# Side-chain changes in a nanobody against ATP synthase subunit delta

A tyrosine follows two phenylalanines along a helical stretch of the target, bacterial ATP synthase subunit delta, offering both an aromatic face and a hydroxyl group. The binder was a 117-residue nanobody (VHH).

Target sequence: MKKITAKQYATSLYQAIKEAEGDEQKQKIRNFLEVVKKRKDLKLLKKIFISFTEVYQKEEGILKAEVTFSRDLNSKIKEEVKNWLKDYTGRTATVEEKIDESILGGVIVKFEDTILDASLKNSLKRLQSSLLK

Starting nanobody: EVQLVESGGGLVQTGGSLRLSCTASGSISSFLNIGWYRQVPGTQYELVAGIIGESYTFYEDSVKGRFTISRDNAKNTLYLQMNSLKPEDTGMYYCAGFSLYRGAKSWGQGTQVTVSS

All structures and binding changes were predicted by computation, and none was confirmed by measurement. Residues were numbered sequentially along each chain, not by an antibody scheme. Each trial altered the working design, the best nanobody up to that point, and was compared with it.

## Trial 1: Tyr56Trp

Binder Tyr56, in CDR2, had no assignable contacts because the starting design lacked a reliable pose. Upon Tyr56Trp, the complex was predicted to form about as readily. The larger ring left the pose unresolved and was not kept.

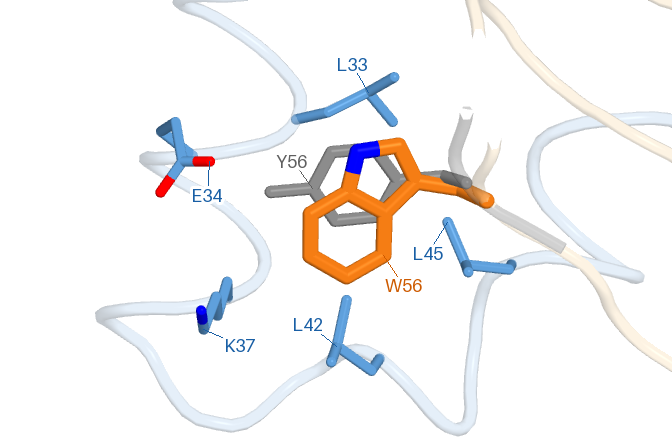
Tyr56Trp near target Leu33, Glu34, Lys37, Leu42 and Leu45, with the old side chain gray, the new one orange and target residues blue. These views use one predicted model apiece and draw its polar contacts as dashes; only those that persist from model to model count as bonds in the text.

## Trial 2: Leu32Met + Gly53Leu

Binder Leu32 (CDR1) and Gly53 (CDR2) likewise had no defined partners. With Leu32Met + Gly53Leu, the models suggested far more avid binding, and both changes entered the working design. A well-defined pose emerged, with Met32 against target Ile29, Phe49 and Phe52, and Leu53 against target Lys26 and Ile29. Flexible methionine and the added leucine probably covered a hydrophobic patch together, although their contributions were not separated.

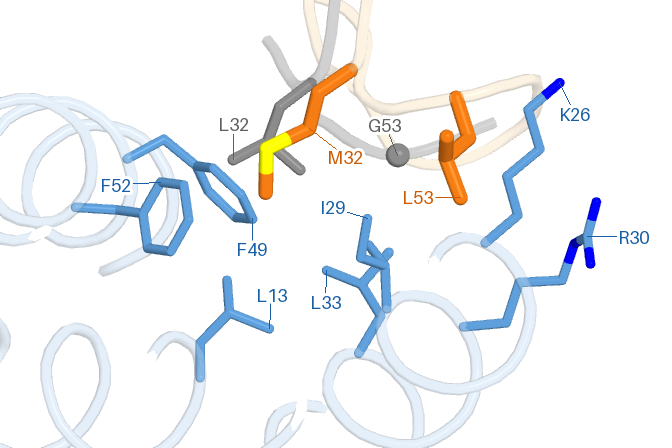
Leu32Met + Gly53Leu near target Lys26, Ile29, Phe49 and Phe52.

## Trial 3: Met32Phe

Binder Met32 lay against target Ile29, Phe49 and Phe52. The predicted effect of Met32Phe on affinity was detrimental, so methionine stayed. The ring reached target Leu13 but lost Phe49. Binder Leu100 gained target Gln25, while binder Leu53 and Phe98 lost target Lys26 and Phe52, respectively. A rigid ring apparently disturbed packing that methionine could adapt to.

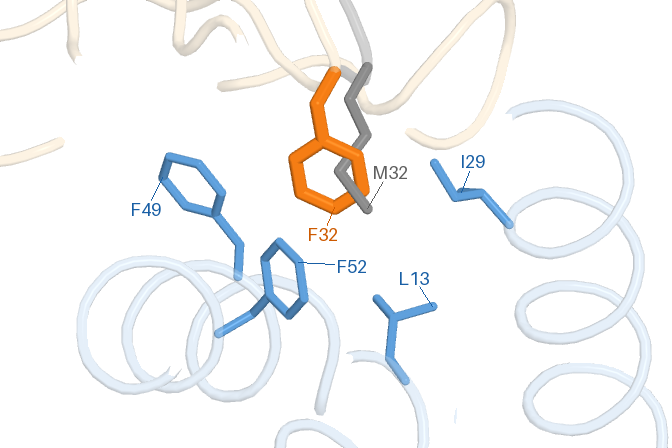
Met32Phe near target Leu13, Ile29, Phe49 and Phe52.

## Trial 4: Leu100Met

Binder Leu100, in CDR3, contacted target Ile17, Phe52 and Tyr56, and its backbone hydrogen-bonded to that tyrosine. Upon Leu100Met, the modelled complex formed far less readily. No reliable pose remained, and leucine was retained. Hydrophobicity alone seemed insufficient here, perhaps because the site needed leucine's branched shape.

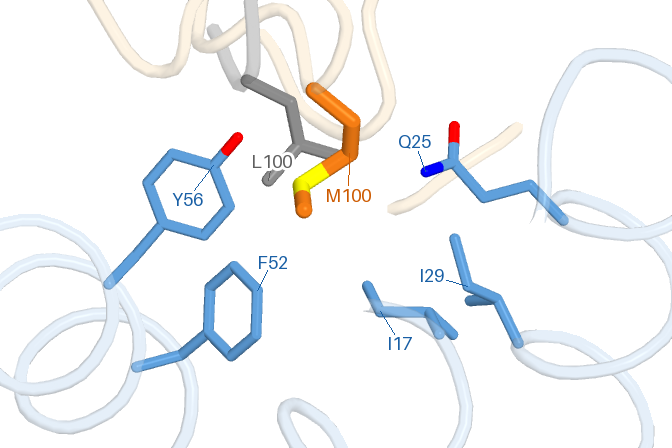
Leu100Met near target Ile17, Phe52 and Tyr56.

## Trial 5: Phe58Leu + Gly103Ala

Binder Phe58 (CDR2) rested on target Leu45 and Lys46, and the backbone of Gly103 (CDR3) hydrogen-bonded to target Gln57. With Phe58Leu + Gly103Ala, binding was expected to be far less avid. The pose became uncertain and the pair was discarded. Lost aromatic surface, a more restricted loop backbone, or both could have been responsible.

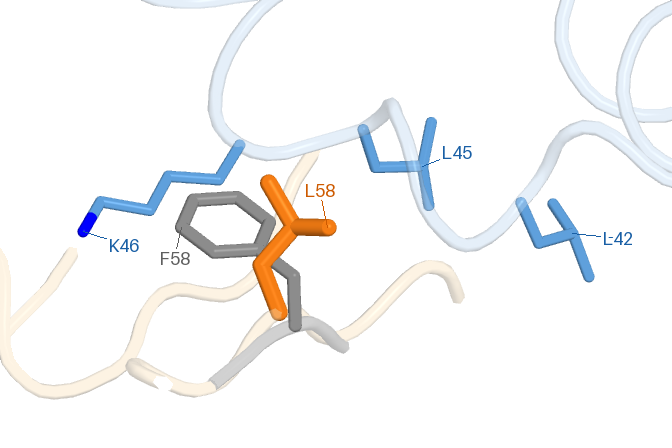
Phe58Leu, overlaid on the earlier pose, near target Leu42, Leu45 and Lys46.

## Trial 6: Gly103Arg

Binder Gly103, with its backbone bond to target Gln57, was next changed alone. The computed effect of Gly103Arg on affinity was detrimental, and glycine stayed. Arginine packed against and hydrogen-bonded to target Tyr56, but the pose shifted. Backbone bonds from binder Leu47 to target Lys46 and from binder Leu100 to target Tyr56 disappeared, as did binder Phe98's contact with target Thr53. These losses probably outweighed the gain.

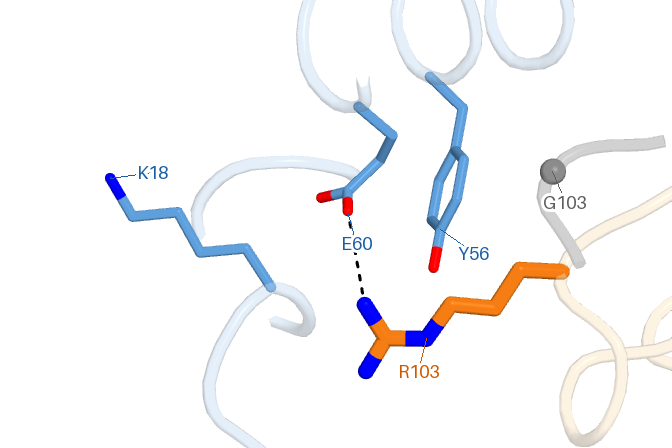
Gly103Arg near target Lys18, Tyr56 and Glu60, with the old binder overlaid on the new pose.

## Trial 7: Tyr56Trp

Binder Tyr56 now touched target Leu33, Leu42 and Leu45 and hydrogen-bonded to Glu34. Upon Tyr56Trp, the complex was predicted to form more readily, and the change was carried forward. Tryptophan lay against target Leu33, Glu34, Lys37 and Leu42. Its broad ring probably compensated for losing the hydrogen bond, the Leu45 contact and binder Leu53's contact with target Lys26. Given trial 1, the benefit seemed to require an established pose.

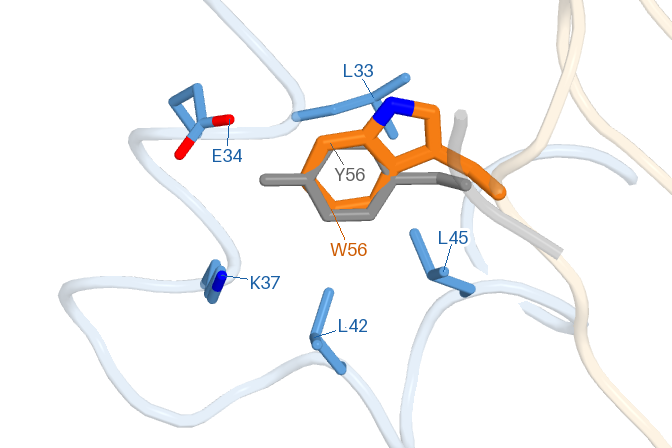
Tyr56Trp near target Leu33, Glu34, Lys37, Leu42 and Leu45.

## Trial 8: Trp56Ser + Leu100His

Binder Trp56 covered target Leu33, Glu34, Lys37 and Leu42, while Leu100 met target Ile17, Phe52 and Tyr56. With Trp56Ser + Leu100His, far weaker binding was predicted. The nanobody could not be placed reliably, and neither change was kept. Polar replacements presumably weakened hydrophobic packing, in unknown shares.

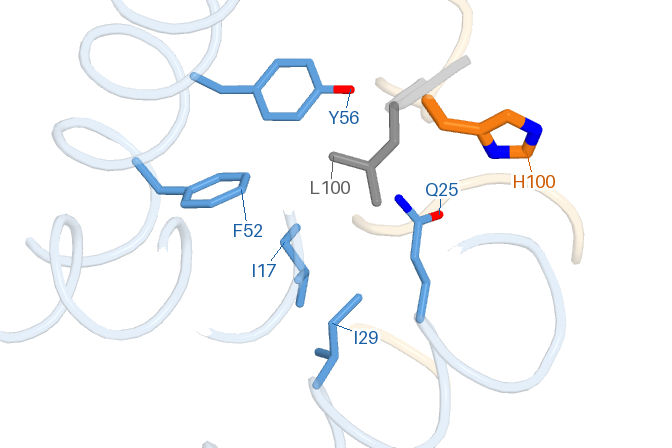
Leu100His, overlaid on the earlier pose, near target Ile17, Phe52 and Tyr56.

## Trial 9: Leu53Asn + Phe98Tyr

Binder Leu53 touched target Ile29 and Arg30, and Phe98 (CDR3) touched target Phe52, Thr53 and Tyr56. The modelled effect of Leu53Asn + Phe98Tyr on affinity was strongly detrimental. The pair left no dependable pose and was dropped. Either the amide or the hydroxyl may have been costly to bury.

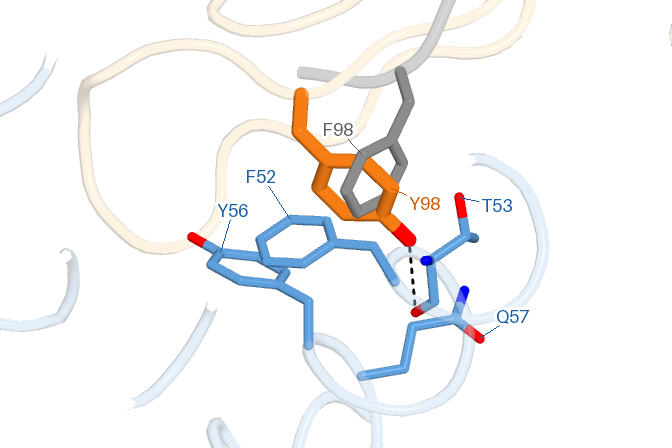
Phe98Tyr near target Phe52, Thr53, Tyr56 and Gln57.

## Trial 10: Arg102Gln

Binder Arg102, in CDR3, sat near the similarly charged target Lys82. Upon Arg102Gln, the complex was expected to form about as readily, so arginine remained. Glutamine made no lasting contact, and the repulsion it removed had apparently mattered little.

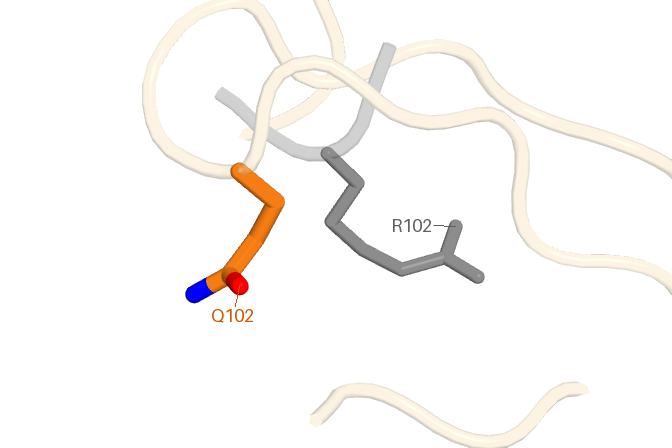
Arg102Gln, with no target residue close enough to be drawn.

## Trial 11: Asn33Arg + Phe58Leu

Binder Asn33 (CDR1) grazed target Phe49, and Phe58 rested on target Leu45 and Lys46. With Asn33Arg + Phe58Leu, computed binding was far less avid. No trustworthy pose survived, and both were rejected. A long, charged side chain beside target Phe49 could have contributed, as could removal of the binder's ring.

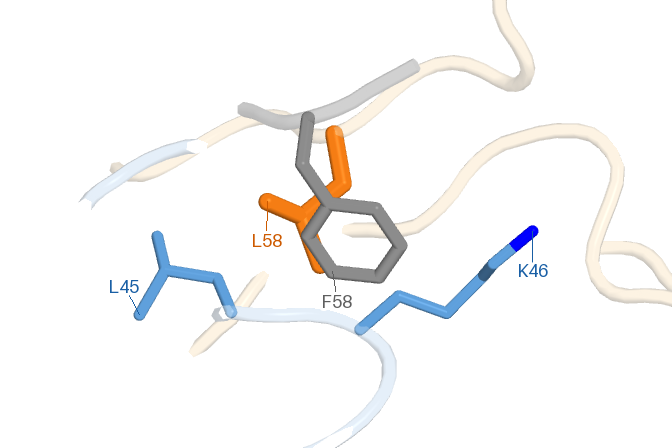
Phe58Leu near target Leu45 and Lys46.

## Trial 12: Ala104Ser

Binder Ala104, in CDR3, contacted Thr94 on a target strand. Essentially no effect on affinity was expected from Ala104Ser, and alanine stayed. Serine only brushed target Gln57, Ala93 and Thr94, suggesting a peripheral position.

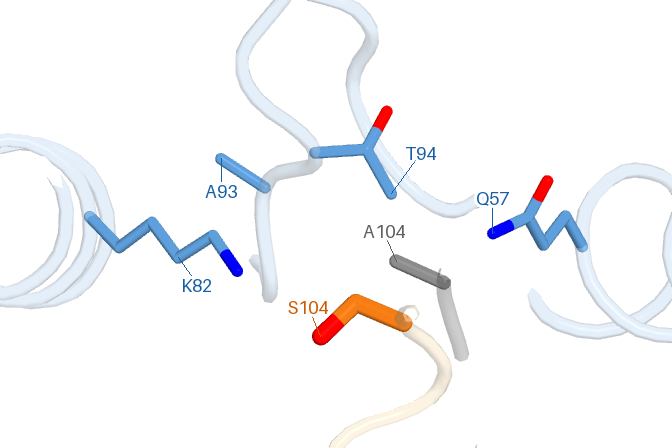
Ala104Ser near target Gln57, Ala93 and Thr94.

## Trial 13: Phe58Tyr + Leu100Ile

Binder Phe58 met target Leu45 and Lys46, and Leu100 met target Ile17, Phe52 and Tyr56. Upon Phe58Tyr + Leu100Ile, the predicted complex formed far less readily. The pose was no longer dependable, and the pair was set aside. Although both changes were conservative, the extra hydroxyl or the relocated branch may have spoiled a close fit.

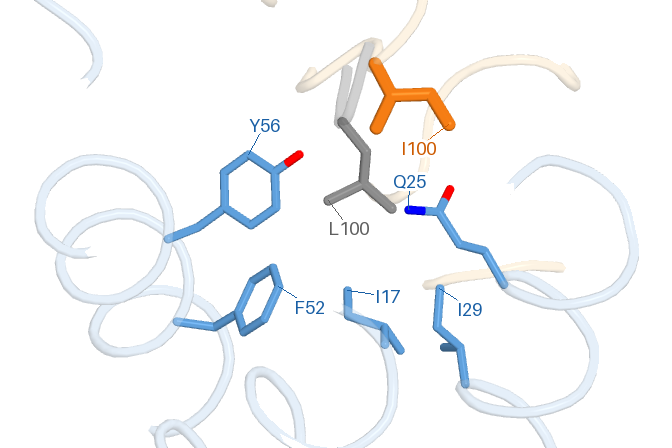
Leu100Ile, overlaid on the earlier pose, near target Ile17, Phe52 and Tyr56.

## Trial 14: Gly103Gln

Binder Gly103 bonded to target Gln57 through its backbone. With Gly103Gln, far less avid binding was predicted. The pose became indeterminate, and glycine was kept. Together with the arginine result, this suggested that the loop needed glycine's small size or backbone freedom.

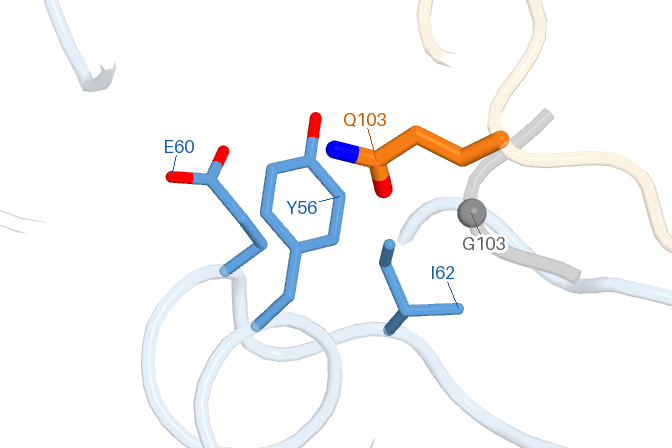
Gly103Gln, overlaid on the earlier pose, near target Tyr56, Glu60 and Ile62.

## Trial 15: Leu100Trp

Binder Leu100 occupied the space between target Ile17, Phe52 and Tyr56. The expected effect of Leu100Trp on affinity was strongly detrimental. With no credible pose, the variant was discarded. The double ring probably could not fit a site suited to leucine's shape.

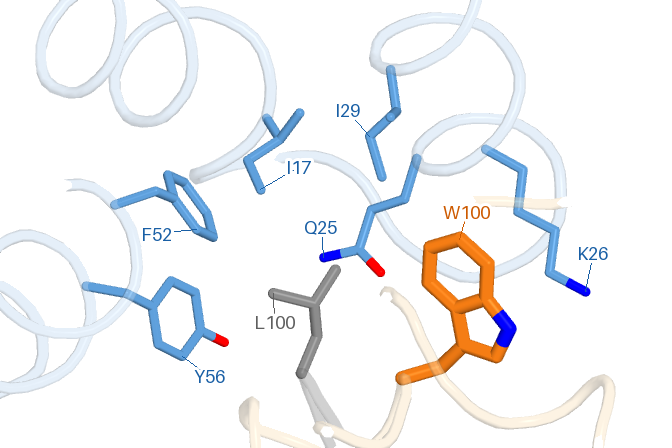
Leu100Trp, overlaid on the earlier pose, near target Ile17, Phe52 and Tyr56.

## Trial 16: Leu100Tyr

Binder Leu100 retained the same packing and its backbone bond to target Tyr56. Upon Leu100Tyr, the modelled complex formed far less readily. The pose was again unresolved, and leucine stayed. Since methionine had also fared poorly, shape rather than bulk alone was the likely constraint.

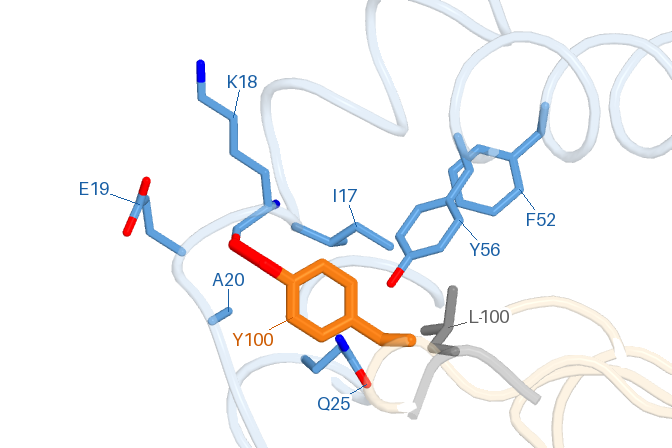
Leu100Tyr near target Ile17, Gln25, Phe52 and Tyr56.

## Trial 17: Asn33Ala

Binder Asn33 made only marginal contact with target Phe49. With Asn33Ala, more avid binding was predicted, and the change joined the working design. The pose shifted, bringing binder Ala33, Leu47 and Phe58 against target Phe49 as Met32 left it. Binder Ser29 gained a backbone hydrogen bond to target Lys26. Replacing the amide with a small nonpolar side chain probably let the nanobody settle around the ring.

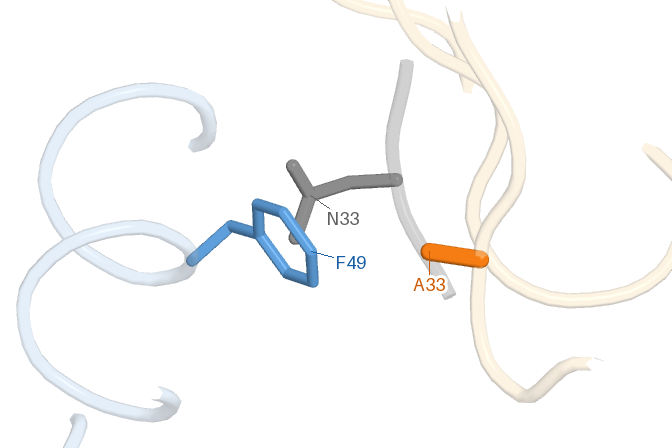
Asn33Ala near target Phe49.

## Trial 18: Tyr101Arg + Ala104Ser

In CDR3, binder Tyr101 had no persistent partner, and Ala104 skimmed target Gln57 and Thr94. Tyr101Arg + Ala104Ser was expected to leave affinity about the same and was not adopted. Arginine found no stable partner and serine kept the same faint contacts, consistent with both lying outside the interface core.

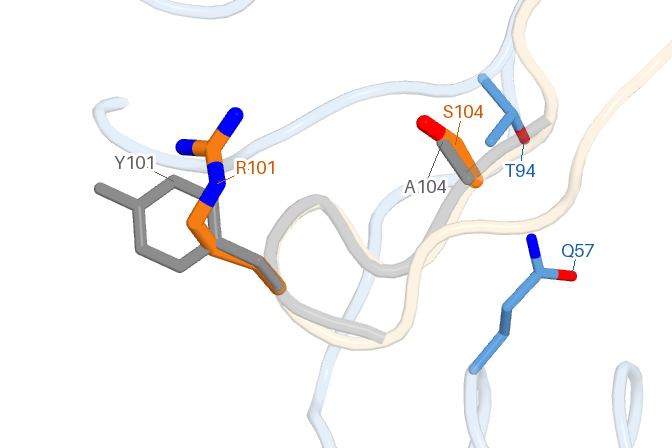
Tyr101Arg + Ala104Ser, with target Gln57 and Thr94 drawn.

## Leu32Met + Asn33Ala + Gly53Leu + Tyr56Trp

The best design overall came from trial 17. It had a confidently modelled interface and was predicted to bind far better than the starting nanobody.

Final nanobody: EVQLVESGGGLVQTGGSLRLSCTASGSISSFMAIGWYRQVPGTQYELVAGIILESWTFYEDSVKGRFTISRDNAKNTLYLQMNSLKPEDTGMYYCAGFSLYRGAKSWGQGTQVTVSS

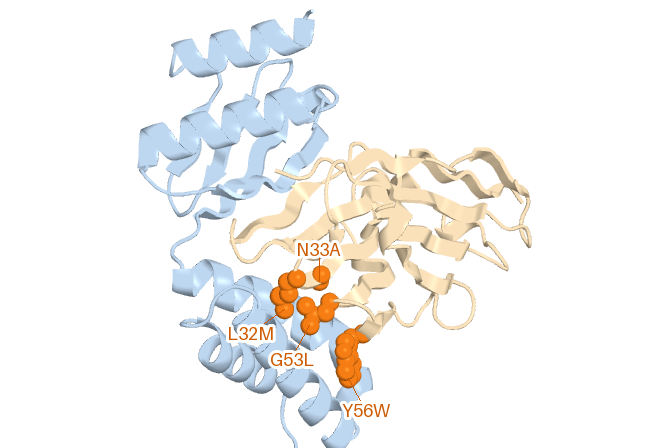
The final complex, with the target pale blue, the binder pale orange and side chains differing from the start as orange spheres.

The predictions favored close hydrophobic coverage of the target's helices. In CDR1, this meant flexible Met32 against target Ile29 and Phe52, and small Ala33 against target Phe49. In CDR2, it meant Leu53 against target Ile29 and Arg30, and broad Trp56 across target Leu33, Glu34, Lys37 and Leu42. In CDR3, it meant Leu100 among target Ile17, Phe52 and Tyr56, and Gly103 with its backbone bond to target Gln57.

Binder Phe58 and Phe98 also flanked target Phe49 and appeared worth preserving, although they were changed only in pairs with other positions, as was residue 53. Binder Leu47 packing and salt bridges from binder Glu54 to target Arg30 and binder Glu60 to target Lys46 added support but were not tested. Binder positions 101, 102 and 104 tolerated the changes tried.

The models argued against phenylalanine at binder position 32, replacing Leu100, or placing long side chains at 103. Less conclusively, they also disfavored polar substitutions within the hydrophobic contacts.